Designing a minibinder against a Sphingomonas HicA toxin

The site on this type II toxin-antitoxin HicA family toxin posed a problem of mixed chemistry. Acidic and basic side chains lay close together among nonpolar and hydrogen-bonding groups, so a binder charge that suited one neighbor could repel the next.

Target sequence: MTRIAKLYAAVLANPKTAITFAEFERLLRATGFVLVRIKGSHRHYDVPQVFTVLPDGKAVKVYLVRRFLEIVDEHGLHVEI

Starting binder, 82 residues: SRLERLLRRLVEEAGRYKGFPPEEVDVRFDDYYVGYERHGLAGLRRALRRIAPSPEAARNAIRIIEEAAEEDERERRRRRRQ

Backbone model:
């Protein structure tokens, strides 16, 4: 299992898993999201829907992780192994 | 724009219903508005269906948003001719 797949599994089991914003963006890309716009601190990802993210220092707030998991479930996304 | 203002109010209302904090309301508004800019009304209709408390509320929200989009487009065309 790849490092990103292990990280994804950890986040699925517990959205409060310690994760950096850089790692969160890698998760987004691994599930198929593409960065399409940057405006100030906001990074707009897309495919299959627009998802706006922003860092909390070097980390990411739990509500964004929960939102990510919601979108993944809603659209049947997964990390390529 | 008129669509932008209406959409923000709709997301704020949905936030009160679903219990989103104000910070999350802002992020969700950006998702939907940037989604509209990129994909037009199809994505926005899907989003409104997901956040509305009922299918009837979703249909009403979609109708209002479509009307606002048409009005914004008419205004844009008027400005270009000037």
């Amino acid at each position: 299992m790849t490092r990103i797949a292990k990280l994804y599994a950890a986040v699925l089991a517990n959205p409060k898993t310690a994760i950096t914003f850089a790692e969160f963006e890698r998760l987004l890309r691994a599930t198929g999201f593409v960065l399409v716009r940057i405006k100030g601190s906001h990074r707009h990802y897309d495919v299959p829907q627009v998802f706006t993210v922003l860092p909390d220092g070097k980390a990411v707030k739990v509500y964004l992780v929960r939102r990510f998991l919601e979108i993944v479930d809603e659209h049947g996304l997964h990390v390529e192994i | 724009s008129r669509l932008e203002r209406l959409l923000r109010r709709l997301v704020e209302e949905a936030g009160r219903y679903k219990g989103f904090p104000p910070e999350e309301v802002d992020v969700r508004f950006d998702d939907y508005y940037v989604g509209y800019e990129r994909h037009g009304l199809a994505g926005l209709r899907r989003a409104l269906r997901r956040i509305a408390p009922s299918p009837e509320a979703a249909r009403n929200a979609i109708r209002i948003i479509e009307e606002a989009a048409e009005e914004d487009e008419r205004e844009r065309r008027r400005r270009r001719r000037q």

The binder's second helix lay across the target's strands and the helix bearing Y63 and R67, while its third helix reached target E74. Nothing here was measured: the structures were computed, and each effect on binding reflects a model's assessment of the predicted interface. Every variant was built on, and compared with, the best design so far, called the template.

1. R38→A with R50→Q was predicted to diminish binding. In the template, binder R38 rested against target V36 and formed a salt bridge with D46, while binder R50 paired with target E74. Neither replacement carried a charge, so lost ion pairs were a plausible cause, but the variant could not be placed reliably on the target.

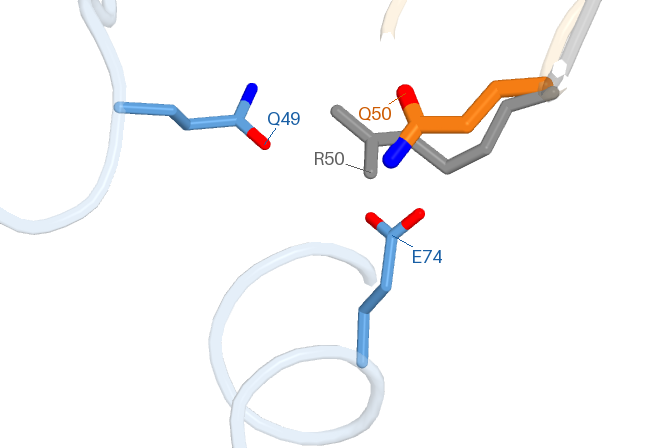
R50→Q near target Q49 and E74, overlaid on the template's pose, with the old side chain gray, the new one orange and target residues blue. Only one of the repeated predictions is pictured each time, with dashes for its possible hydrogen bonds; the text counts only contacts that most of the models share.

2. The variant with E23→D and D31→H was predicted to bind worse. Binder E23 had engaged target K61 and Y63, and binder D31 had hydrogen-bonded to target T52 and paired with R67. No dependable pose emerged. A shorter acid may have fallen short of K61, or the histidine ring may have crowded the strand.

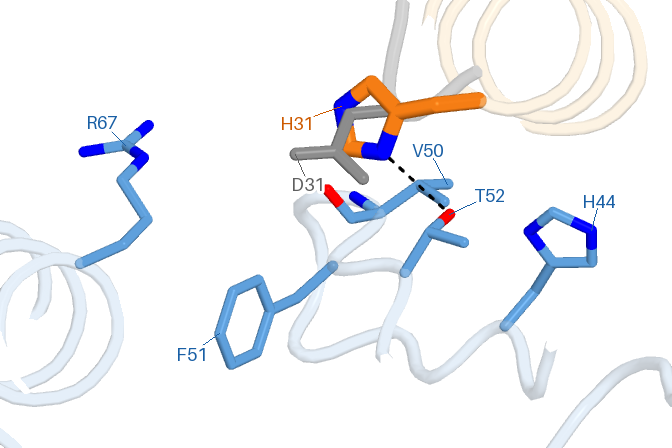
D31→H with target H44, V50, F51, T52 and R67.

3. Combining R28→V and R38→K gave weaker predicted binding. Binder R28 had lain against the like-charged target R67 while bridging to E70, which valine could not do. Lysine kept the charge at binder position 38 but lacked arginine's broad, flat group for pairing with target D46. The pose was too uncertain to show which mattered.

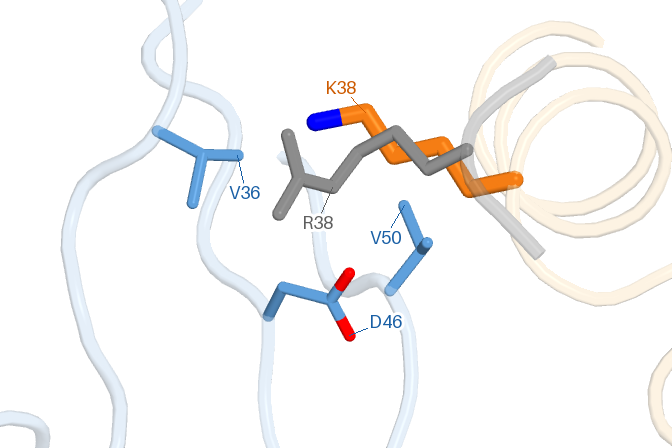
R38→K with target V36, D46 and V50.

4. E23→R and Y32→K together were predicted to diminish binding. Binder Y32 had only grazed target R67, whereas E23 had a salt bridge to target K61. Both edits put positive charge near basic target residues, which suggested repulsion, though there was no trustworthy pose to check.

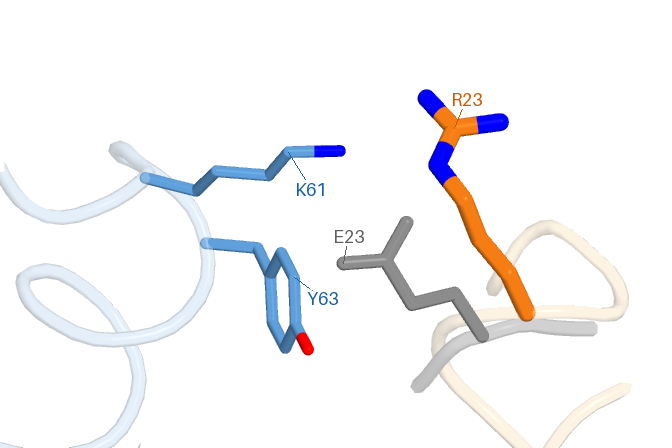
E23→R overlaid on the template's pose, beside target K61 and Y63.

5. With D31→S and R50→E, the binder was predicted to bind far more tightly. Serine kept the hydrogen bonds to target T52's side chain and backbone, while giving up aspartate's packing and its salt bridge to R67. Binder E50 took over that bridge, despite lying near target E70 and E74, and binder D30 gained hydrogen bonds to target H44 and T52. A small neutral group probably suited the strand while an acid served R67 from the third helix, but neither edit was tested alone. This became the template.

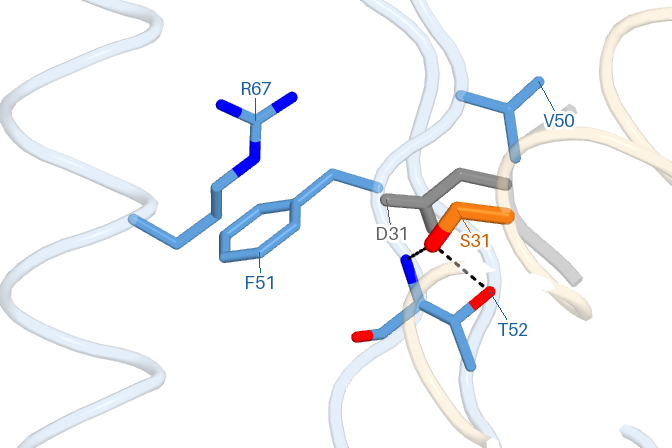
D31→S with target V50, F51, T52 and R67.

6. R46→E plus E50→M was predicted to bind more weakly. Methionine lay against target E74 but could not keep the salt bridge to R67. Binder position 46, previously at the fringe of the interface, now held an acid near target E74. Either the lost attraction or the new repulsion could have outweighed binder D30's added hydrogen bond to target H42.

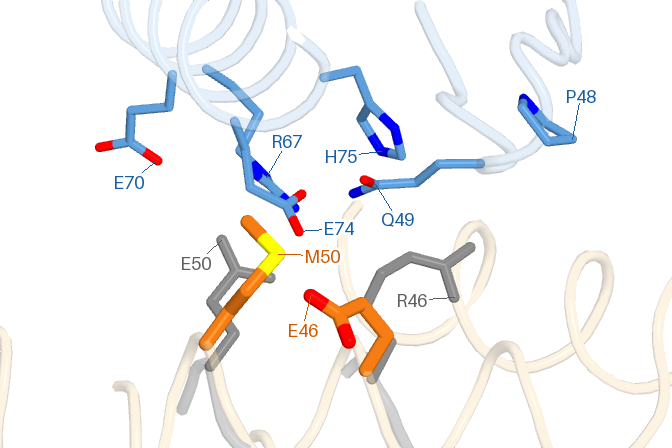
E50→M and R46→E with target P48, Q49, R67, E70, E74 and H75.

7. Predicted binding fell sharply with G35→R and E50→K, and the model found no convincing pose. Binder G35 had just brushed target V50, where arginine may not have fitted. Lysine at binder position 50 also replaced target R67's acidic partner with a like charge.

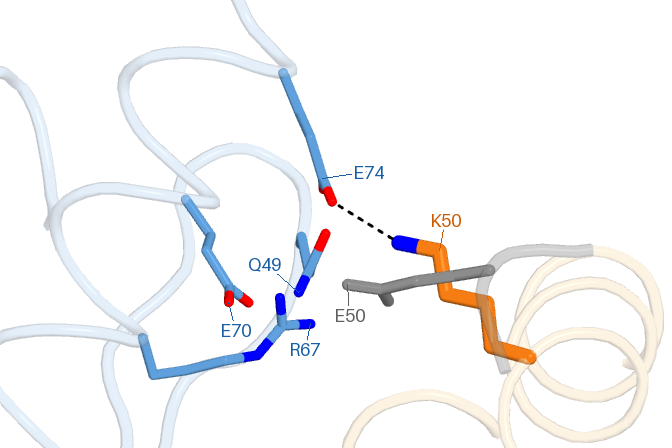
E50→K with target Q49, R67, E70 and E74.

8. The pair R28→A and R46→E was predicted to bind worse. Neither new side chain held a steady contact, so binder R28's packing on target R67 and its bridge to E70 were gone. Binder D30 shifted its hydrogen bonding from target H44 and T52 to H42, and binder E23 stopped packing against target Y63. The cost seemed to spread along the helix.

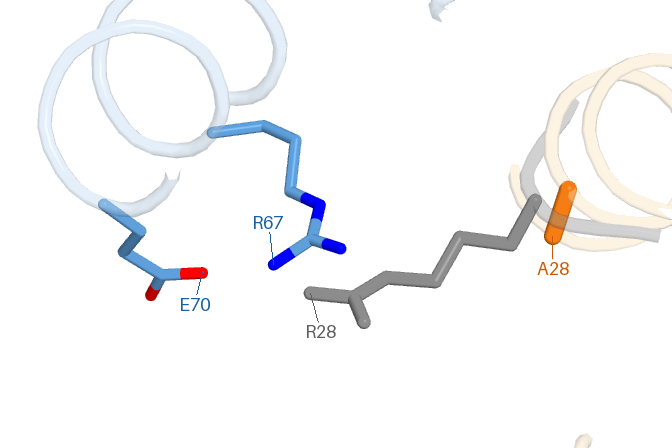
R28→A with target R67 and E70.

9. K18→R with A52→M was predicted to boost binding. These binder positions, in the first helix and a loop, made no lasting target contact before or after. Binder R28 even lost its salt bridge to target E70, so the contacts did not explain the gain. Both edits were carried forward.

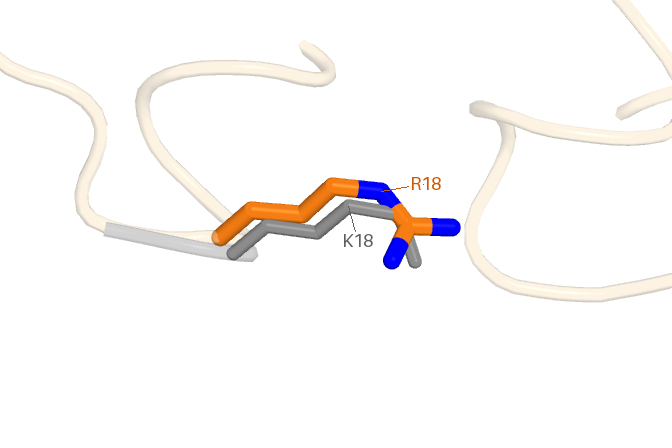
K18→R, with no target residue close enough to draw.

10. For R38→W and H39→N, the prediction was weaker binding. Tryptophan spread over target V36, R37, H44 and V50 but gave up the salt bridge to D46, and asparagine lost histidine's hydrogen bond to that same acid. Binder E37's bridge to target R37 and a backbone hydrogen bond from binder S31 to target T52 also disappeared. Broader packing apparently did not repay the polar losses.

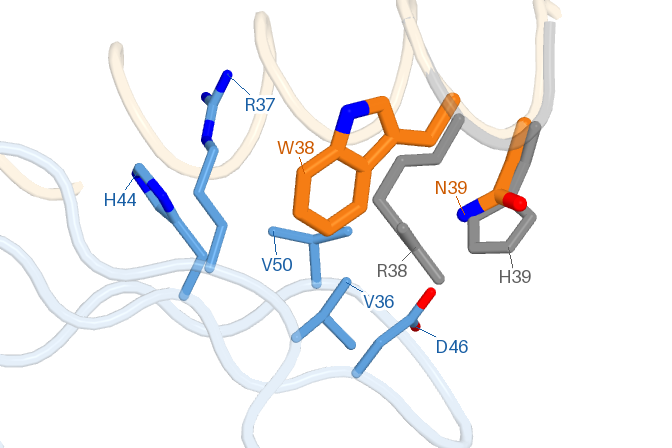
R38→W and H39→N with target V36, R37, H44, D46 and V50.

11. R28→Q and S31→F were predicted to bind much worse, with no reliable placement on the target. Binder R28 had rested on target R67, and S31 had hydrogen-bonded to target T52. Phenylalanine had no hydroxyl to offer and was probably too bulky so close to the strand, although the glutamine may have contributed.

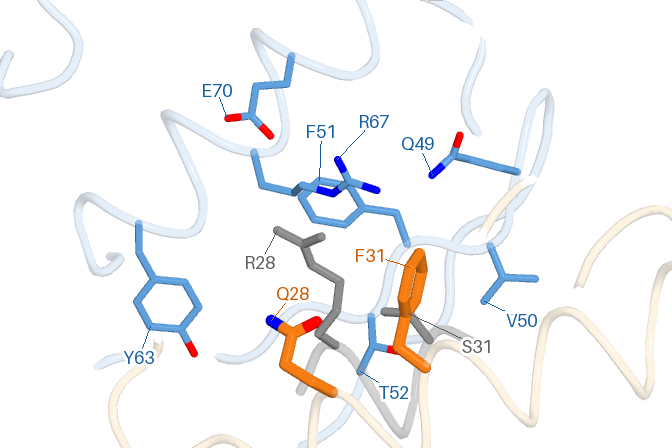
S31→F and R28→Q overlaid on the template's pose, with target Q49, V50, F51, T52, Y63, R67 and E70.

12. The charge reversals R28→D and D30→R were predicted to diminish binding greatly. Binder D30 had hydrogen-bonded to target H44 and T52, a role that a long arginine was unlikely to copy. Aspartate at 28 might have attracted target R67 but repelled E70. Without a credible pose, these remained inferences.

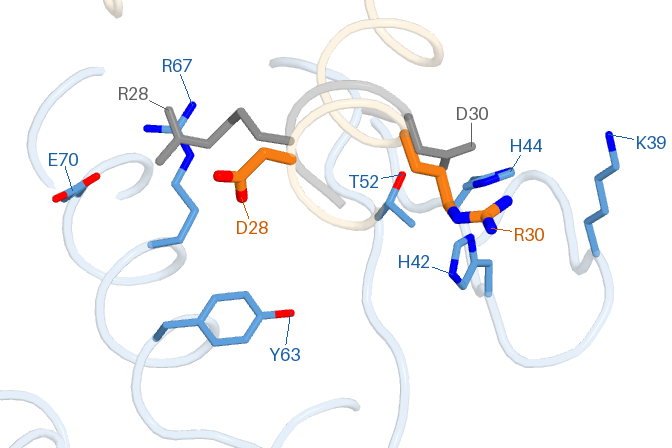
R28→D and D30→R overlaid on the template's pose, with target K39, H42, H44, T52, Y63, R67 and E70.

13. A variant carrying E23→D and E24→L was predicted to bind far more weakly. Both new residues still touched target Y63, and D23 kept the hydrogen bond to it, but contact with target K61 was lost. Binder D30 again traded its hydrogen bonds with target H44 and T52 for one with H42. Glutamate's extra carbon likely provided the reach to K61, though leucine's share of the loss was unknown.

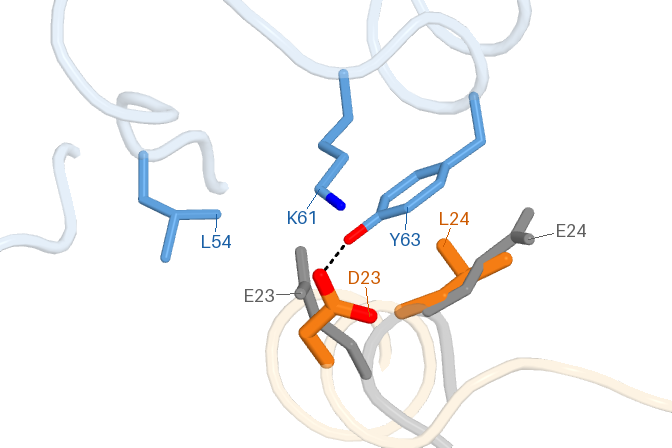
E23→D and E24→L with target L54, K61 and Y63.

14. E37→N together with R38→M lowered predicted binding. Asparagine lost the salt bridge to target R37, while methionine kept the packing on target V36 but not the bridge to D46. Binder D30 also switched from target H44 to H42. Nonpolar contact alone seemed insufficient at this end of the helix.

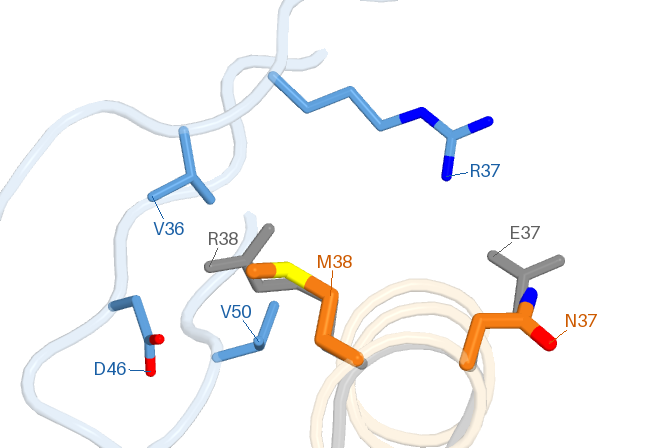
R38→M and E37→N with target V36, R37, D46 and V50.

15. With R28→N and R38→T, predicted binding was much worse and the pose was uncertain. Short neutral side chains replaced the binder arginines that had reached target R67, V36 and D46. Both probably lacked the necessary length, and threonine could not form an ion pair with D46.

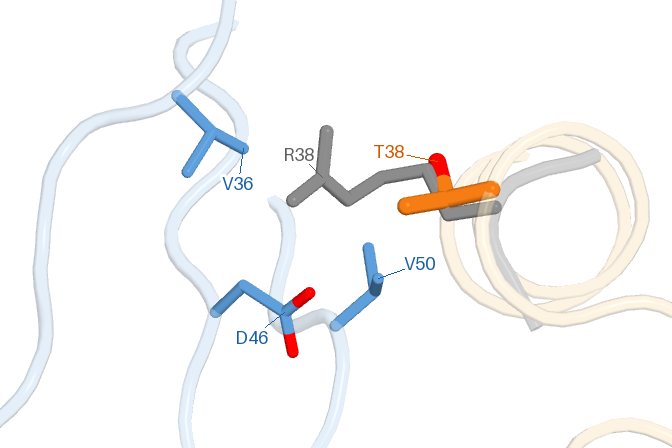
R38→T with target V36, D46 and V50.

16. L10→H and G43→S were predicted to bind better and were kept. Neither position, in the binder's first and third helices, touched the target consistently before or after. An effect on the binder's own fold was possible, but the contacts offered no explanation.

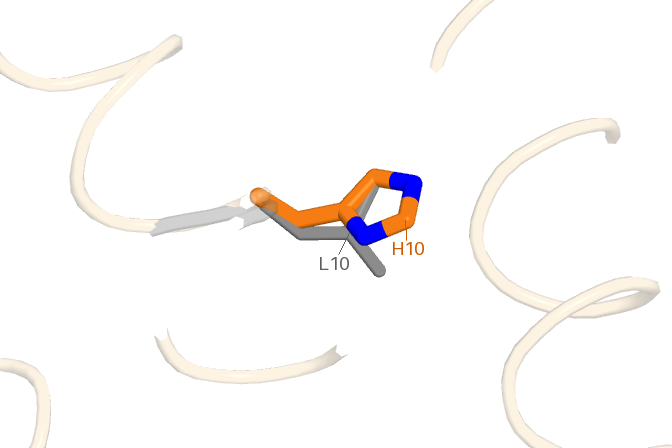
L10→H, with no target residue near enough to show.

The best design overall carried L10→H, K18→R, D31→S, G43→S, R50→E and A52→M. Its interface was modelled with confidence, and it was predicted to bind far better than the starting binder.

Final sequence: SRLERLLRRHVEEAGRYRGFPPEEVDVRFDSYYVGYERHGLASLRRALREIMPSPEAARNAIRIIEEAAEEDERERRRRRRQ

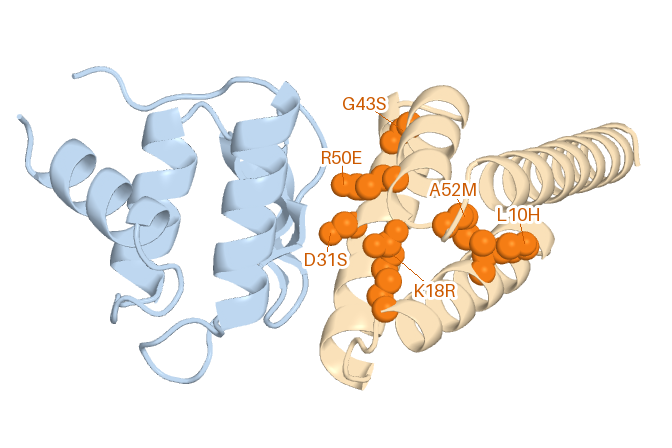
The final complex, with the target pale blue, the binder pale orange and side chains that differ from the start as orange spheres.

The predictions favored a binder whose second helix matched the target's polar groups in both charge and reach. At one end, that meant glutamate at binder position 23 for target K61 and Y63, with E24 also against Y63. In the middle, D30 and a small hydroxyl at 31 hydrogen-bonded to target T52, with D30 also reaching H44, while binder V27 and V34 packed on target T52, H44 and V50. At the other end, binder E37 paired with target R37, and binder R38 and H39 held target D46. Target R67 was best served by an acid at binder position 50, with R28 lying alongside.

The predictions disfavored variants with bulk at binder position 31 or 35, a shortened or reversed acid at 23, a basic residue at 30, an acid at 46, or any tested replacement of R28 or R38. Since all edits came in pairs, these preferences were inferences about individual positions.